The target was a putative thiol peroxidase from Legionella.

Target sequence: MSEIKCNDTIMHTYGELPELNQPAPDFVLTDINLEARSLAIDYAAKPVLINVYPSLDTSVCFASVEKFHQELKGKDIVILGVSMDTPFALKRISNKLGYENIHLLSDIKNRYFGASYGVTIADGPLGGFLARAVFLLDKNHILIHRELVEDIANPPDYEAILAKAHQSFGD

Starting minibinder sequence: GFSLEDFADIFELYSKWIRFAAEEFAEAADDGDDEEAEEILELIYETMEDMYLDFEDFFDEAMAQ

Backbone model:
Amino acid sequence: MSEIKCNDTIMHTYGELPELNQPAPDFVLTDINLEARSLAIDYAAKPVLINVYPSLDTSVCFASVEKFHQELKGKDIVILGVSMDTPFALKRISNKLGYENIHLLSDIKNRYFGASYGVTIADGPLGGFLARAVFLLDKNHILIHRELVEDIANPPDYEAILAKAHQSFGD
Amino acid sequence: GFSLEDFADIFELYSKWIRFAAEEFAEAADDGDDEEAEEILELIYETMEDMYLDFEDFFDEAMAQ
């Protein structure tokens, strides 16, 4: 359990973040075509950046998707956006963006990701949503970088995560 | 696919999001921060539109199964 906030509102996550330098937990998420996607099967042998946010309706969340797209396009890395947004809402956003290197995924159906990664908000007005977090997995799906953003109204530390991605998987 | 029980969960999350945003709007308005209040109001309207569109898409998907 970790303490987080949204401006002046204190909340807590359920569970614990995965350990660095250990195999990342598997997950099953729902894509924009209502298909189940698992880390072990659908993203096998690929480095993965997991961008977690409460909802893409906010400018901070949307900016994160755009930032990772621009900085990592052309690299052999899968970029996942994970939230409790519905697959229907994610499809509308995906159609507007047209970013081929971003896979928008929903935890609404199964809720395995939020539980396994310790990012489900457990209490307060946003209980049930996911916190803001970033995770970076190498091609063997070992967790090499993590951040749980303390105030979810703020962006993640882009410099840290992007530097790690560039260092690990080239420019 | 998605079931009618899944819709209840979706509606619950939308309701929480709108309530939270409404409380933030009231606080910004009380503080006289007109720019923040307008941004939050726009978020509320966008969220309500998404809820409506999700209802239509969810219903279409449920009827197709």
């Amino acid at each position: 359990m970790s303490e987080i906030k949204c401006n002046d509102t204190i909340m807590h996550t359920y569970g614990e973040l995965p350990e660095l330098n250990q195999p990342a937990p598997d997950f099953v998420l729902t894509d924009i075509n209502l298909e189940a996607r698992s880390l072990a099967i659908d993203y096998a042998a690929k480095p993965v950046l997991i961008n977690v946010y409460p909802s893409l309706d906010t400018s901070v969340c949307f900016a994160s998707v755009e930032k990772f797209h621009q900085e990592l396009k052309g690299k052999d890395i899968v970029i996942l956006g994970v939230s409790m947004d519905t697959p229907f809402a994610l499809k509308r956003i995906s159609n507007k963006l047209g970013y081929e290197n971003i896979h928008l995924l929903s935890d609404i159906k199964n809720r395995y990701f939020g539980a396994s990664y310790g990012v489900t908000i457990a209490d307060g007005p946003l209980g049930g949503f996911l916190a803001r977090a970033v995770f970076l997995l190498d091609k063997n799906h070992i967790l090499i970088h993590r951040e749980l953003v303390e105030d979810i109204a703020n962006p993640p530390d882009y410099e840290a995560i992007l530097a790690k991605a560039h260092q690990s998987f080239g420019d | 696919g998605f079931s009618l029980e899944d819709f209840a969960d979706i509606f619950e999350l939308y309701s929480k999001w709108i309530r939270f945003a409404a409380e933030e709007f009231a606080e910004a308005a009380d503080d006289g921060d007109d720019e923040e209040a307008e941004e939050i109001l726009e978020l509320i309207y966008e969220t309500m539109e998404d809820m409506y569109l999700d209802f239509e898409d969810f219903f279409d998907e449920a009827m197709a199964q």

All structures and effects described here were predicted by computer, and none was confirmed by experiment.

## Variant 1

L13M + D50N probably made no difference to binding. In the binder's first helix, methionine filled the same spot as leucine, against target M84, G128 and F129. In the second helix, N50 replaced a like-charge encounter with target D57 by a hydrogen bond, but gave up the salt bridge to target R92. That gain and loss may have cancelled. The starting design remained the incumbent.

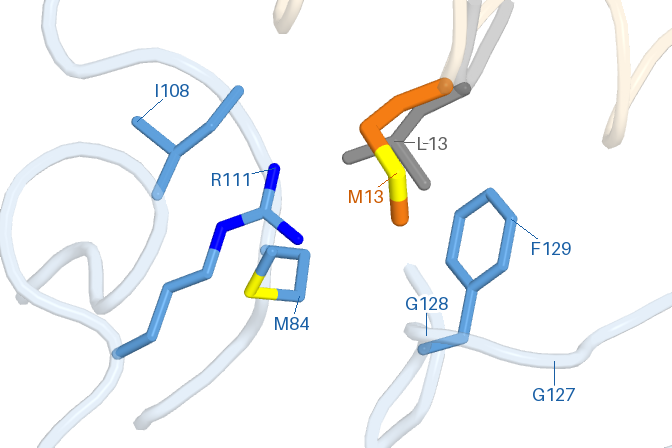
L13M near target M84, G128 and F129, with the old side chain in gray, the new one in orange and target residues in blue. Only one of the repeated predictions is pictured each time, with dashes for its possible hydrogen bonds; the description keeps to bonds found in a majority of the models.

## Variant 2

The binder bearing L43V + E46L + D54N was predicted to stick to the target less well than the incumbent. On the second helix, V43 shifted from target D57 to T58, while L46 settled against that aspartate. N54 still hydrogen-bonded to target T86, but lost its bond to the A89 backbone and held R92 by a hydrogen bond instead of a salt bridge. Binder D50 also lost its backbone hydrogen bond with R92. A looser hold on this arginine may explain why the variant fell short.

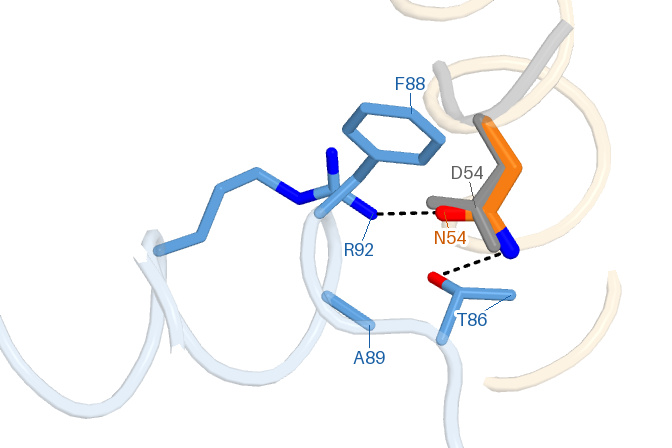
D54N with target T86, F88, A89 and R92.

## Variant 3

When introduced into this binder, L13M + A21Y severely impaired predicted binding, and the model could no longer place the binder reliably. Since M13 had been tolerated in variant 1, suspicion fell on Y21. The first-helix alanine it replaced had no consistent contact with the target, so a bulky ring there may have disturbed the binder's own packing.

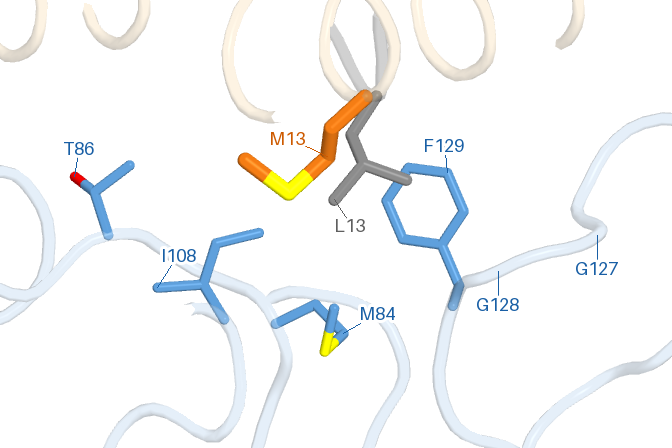
L13M near target M84, G128 and F129, with the variant laid onto the earlier design's pose.

## Variant 4

Versus the incumbent, E24R + T47N was predicted to bind about equally well. Binder E24 had only grazed target N7, and arginine found no lasting partner. Position 47 stayed at the fringe of target D57. Binder W17 and L43 lost their contacts with target P54 and D57, respectively, at no evident cost. Both swapped positions appeared peripheral, and neither swap was kept.

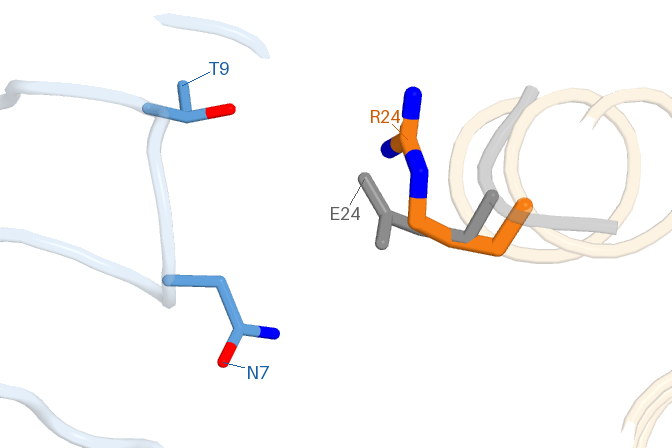
E24R with target N7 and T9.

## Variant 5

Y14E + E24H + D54W probably impaired binding badly, and no dependable complex emerged. Binder Y14 and E24 had made only glancing contacts, whereas D54 had bonded to target T86, A89 and R92. Tryptophan brings bulk and no negative charge to that polar cluster, making it a likely culprit, although a new charge at position 14 could also have hurt.

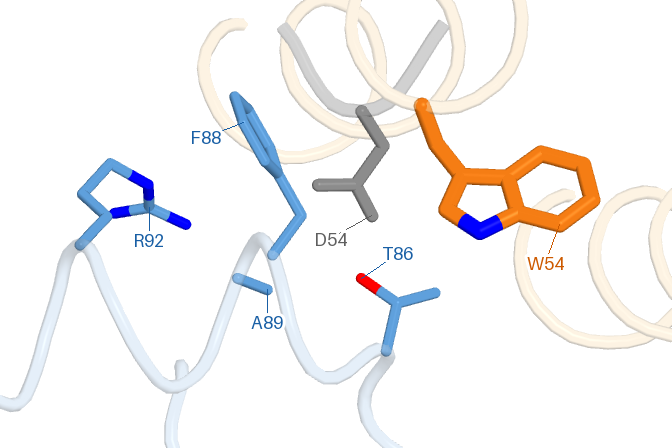
D54W with target T86, F88, A89 and R92.

## Variant 6

The binder bearing G1S + E24R was expected to stick about as well as the incumbent and was not adopted. The N-terminal residue held target K109 through a backbone hydrogen bond, which serine made just as glycine had. Binder R24 only brushed target N7, again suggesting that the charge at this position mattered little.

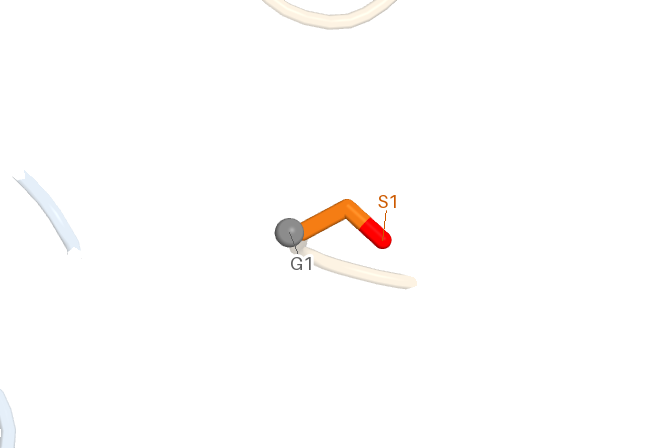
G1S, with no target residue close enough to be drawn.

## Variant 7

When introduced into this binder, G1S + F2W + D9T improved predicted binding, and the variant became the incumbent. S1 preserved the backbone bond to target K109. In the N-terminal loop, F2 had rested on target P87 and I108, and the larger tryptophan reached L34 and F88 as well. T9 traded a salt bridge with target R111 for a hydrogen bond and added contact with I108. As G1S had looked neutral before, the gain plausibly came from wider nonpolar coverage by W2, T9 or both.

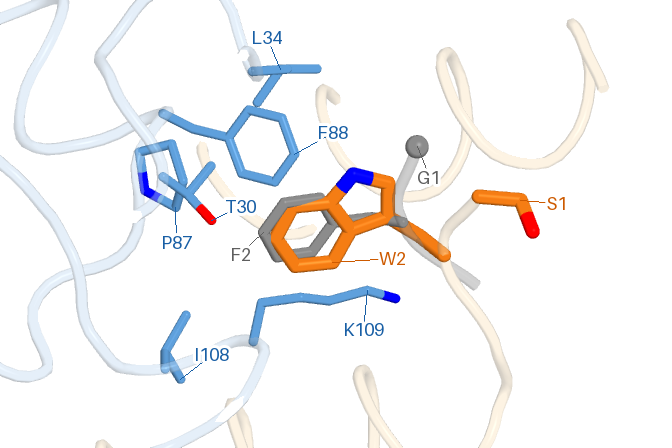
F2W and G1S with target L34, P87, F88, I108 and K109.

## Variant 8

Versus the new incumbent, D6W + L13Y + E61F was predicted to bind far worse, and the binder shifted on the target. W6 gave up the salt bridge to target K109 and spread over the patch around P87 and I108, two residues that binder W2 no longer reached. Y13 left target M84 and G128 and hydrogen-bonded to D85. F61 kept target L34 but lost F88, and S1 let go of K109. The added rings seemed to displace useful contacts.

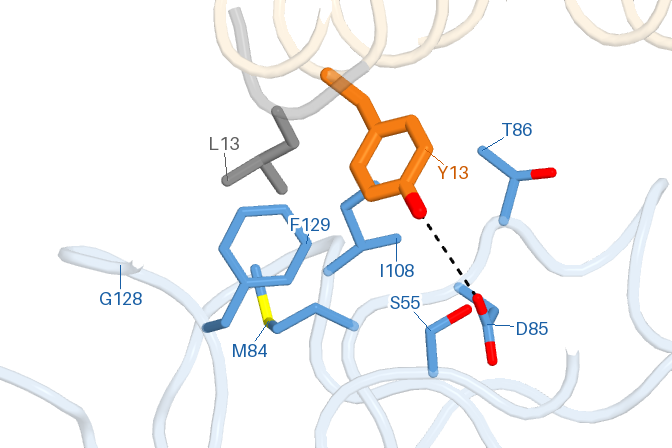
L13Y with target M84, D85, T86, I108, G128 and F129.

## Variant 9

S1N + D6K + F20K probably did great harm to binding, leaving no trustworthy bound arrangement. K6 put a positive charge where aspartate had paired with target K109. K20 put another where phenylalanine had covered the nonpolar target residues C6, P125 and L126. Either mismatch could account for the result. N1 was a less likely cause, since that position had bonded through its backbone.

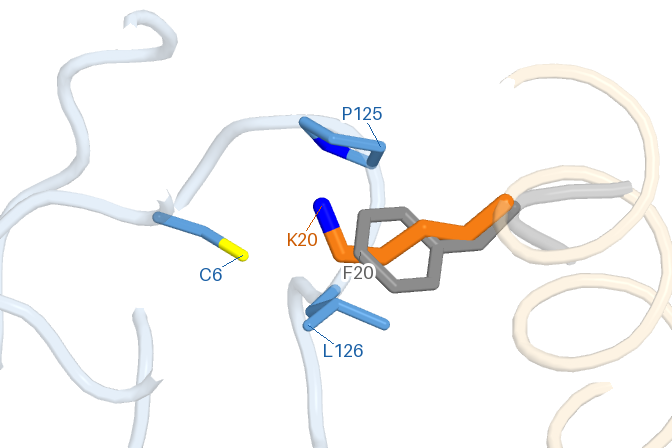
F20K near target C6, P125 and L126, with the variant laid onto the earlier design's pose.

## Variant 10

The binder bearing D6N + E24R + D54N was predicted to stick far less well than the incumbent. Both asparagines made hydrogen bonds, N6 to the target K109 backbone and N54 to target T86, A89 and R92. However, the salt bridges to K109 and R92 were gone, as was the bond from binder S1 to K109. With E24R apparently harmless in earlier variants, the result suggested that neutral amides could not replace one or both of these charges.

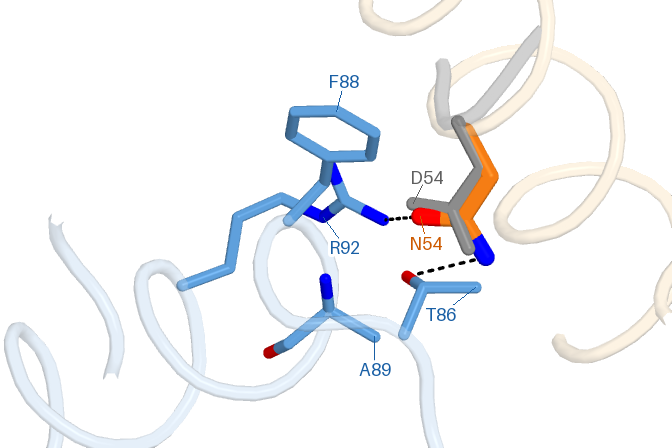
D54N with target T86, F88, A89 and R92.

## Variant 11

When introduced into this binder, Y14W + F20Y + E24D sharply impaired predicted binding. W14 made new contacts with target S55, D85 and F129, but binder W17 lost target P54. Y20 kept target P125 and L126 while losing C6, and D24 had no regular partner. Crowding near W17 or a hydroxyl on a nonpolar patch may have contributed, though these modest contact changes did not fully explain so large a drop.

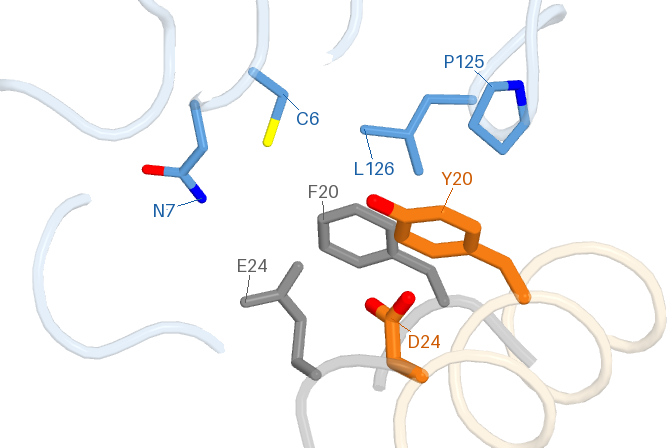
F20Y and E24D with target C6, N7, P125 and L126.

## Variant 12

Versus the incumbent, L13I + K16N + L43A was expected to bind much worse, and its placement was uncertain. Isoleucine branches closer to the backbone than leucine and may have fitted poorly against target M84 and F129. N16 was probably too short to reach the target G127 backbone as lysine had, and A43 removed most of a side chain that had leaned on target D57. The individual effects could not be separated.

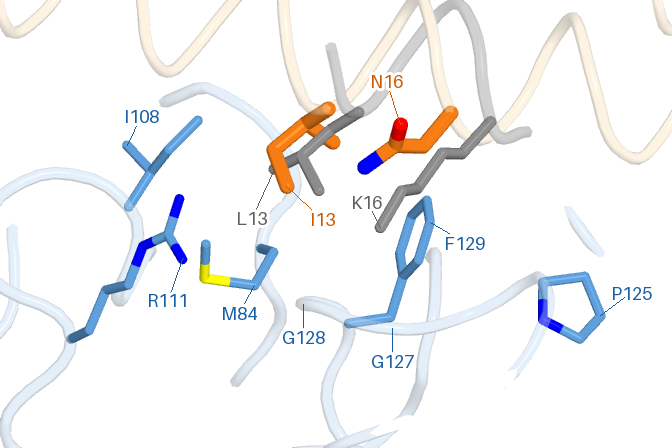
L13I and K16N with target M84, I108, G127, G128 and F129.

## Variant 13

D6E + K16R + D54H probably weakened binding greatly, and the model settled on no credible complex. The first two swaps preserved charge but changed reach and shape at the contacts with target K109 and G127. H54 removed the carboxylate that had paired with target R92. Every variant that replaced binder D54 fared worse, though always with other swaps present.

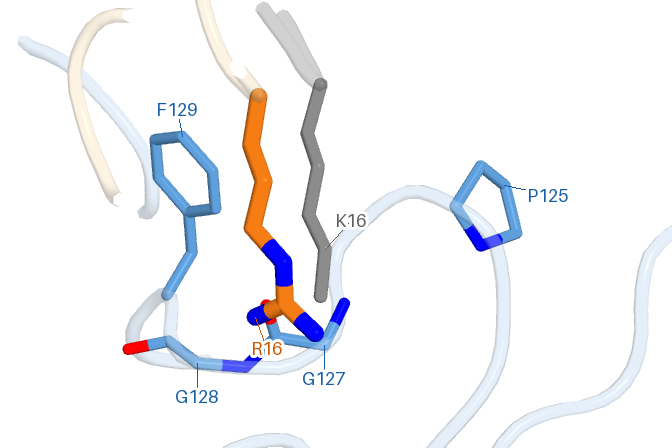
K16R with target P125, G127, G128 and F129.

## Variant 14

The binder bearing Y14L + D50Y + D57W was predicted to stick far worse than the incumbent, with no reliable position on the target. Binder D50 and D57 had both formed salt bridges with target R92, and the latter had also touched F88. Two large rings removed those charges and may have crowded the arginine. L14 replaced a residue with little target contact, so its role was unclear.

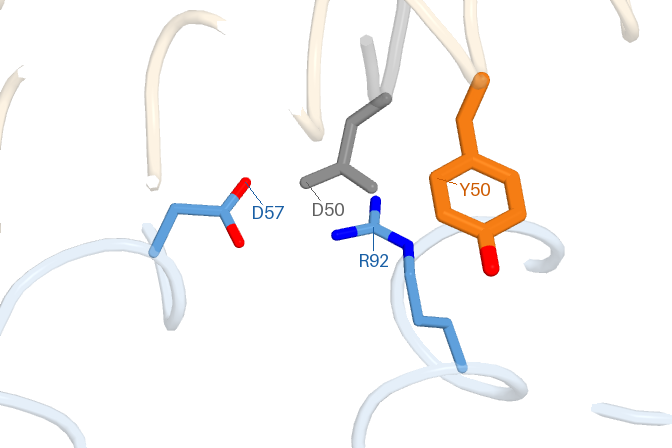
D50Y with target D57 and R92.

## Variant 15

When introduced into this binder, D50N + F58L improved predicted binding, and both swaps joined the incumbent. N50 removed the like-charge pairing with target D57 and hydrogen-bonded to both that residue and R92. Nearby on the second helix, L58 maintained the contact with target F88 using a smaller side chain. Binder D6 gained a salt bridge to target R111 and I10 touched I108, while W2 lost target L34 and T9 lost I108. D50N had brought no gain alongside L13M, so the benefit may have depended on L58 or on the swaps from variant 7.

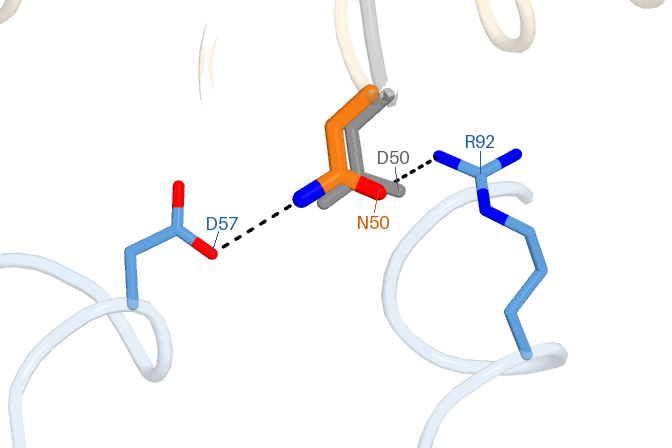
D50N with target D57 and R92.

## Variant 16

Versus that incumbent, W2V + E5W was predicted to bind worse. V2 lost the hold that tryptophan had on target P87, F88, I108 and K109. W5, replacing a glutamate that had skimmed target R111, covered L34, P87 and F88 instead. Binder S1 and D6 also lost their bonds to K109. Moving the ring into the first helix apparently recovered only part of what it had provided from the loop.

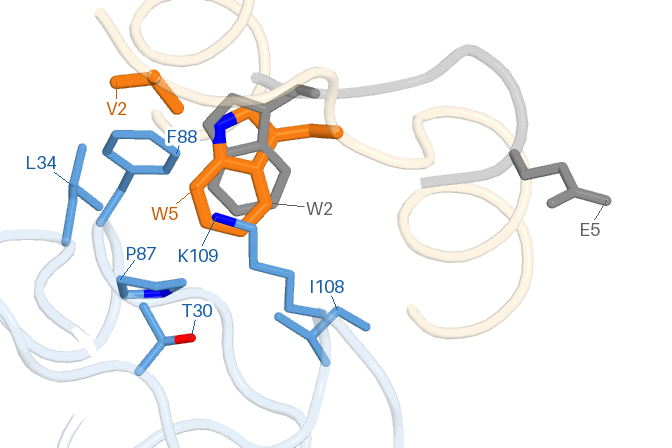
E5W and W2V with target L34, P87, F88, I108 and K109, with the old binder laid onto the new pose.

## What the predictions favored

Variant 15 was the best design overall. It carried G1S + F2W + D9T + D50N + F58L, had a confidently modelled interface and was predicted to bind far better than the starting design.

Final sequence: SWSLEDFATIFELYSKWIRFAAEEFAEAADDGDDEEAEEILELIYETMENMYLDFEDLFDEAMAQ

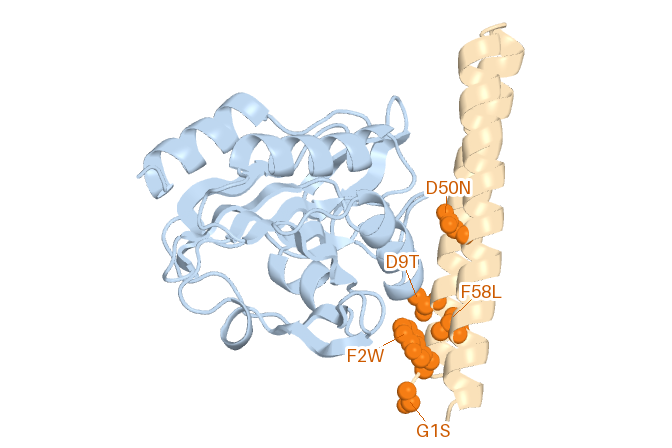
The final complex, with the target in pale blue, the binder in pale orange and side chains that differ from the start as orange spheres.

The predictions favored a large aromatic at binder position 2, covering target P87, F88 and I108. Along the first helix, nonpolar side chains carried much of the interface: I10 against target T86 and I108, leucine or methionine at 13 against M84 and F129, W17 against P54, L126 and F129, and F20 against C6, P125 and L126. Binder W17 was never swapped, so its importance rested on contacts alone.

Among polar residues, the predictions favored keeping binder D6 for target K109 and R111, K16 for the G127 backbone, and D54 and D57 for R92. Position 50, between the target's acidic D57 and basic R92, suited a neutral amide that could bond to both. Threonine at 9 and leucine at 58 accompanied the gains, while the charge at 24 seemed unimportant.

The changes to avoid were replacing binder D6 or D54, making position 20 more polar, removing the ring at 2, and adding bulk at 13, 21 or around target R92. Because every swap was tested in company, these were patterns across variants and did not establish the effect of any single residue.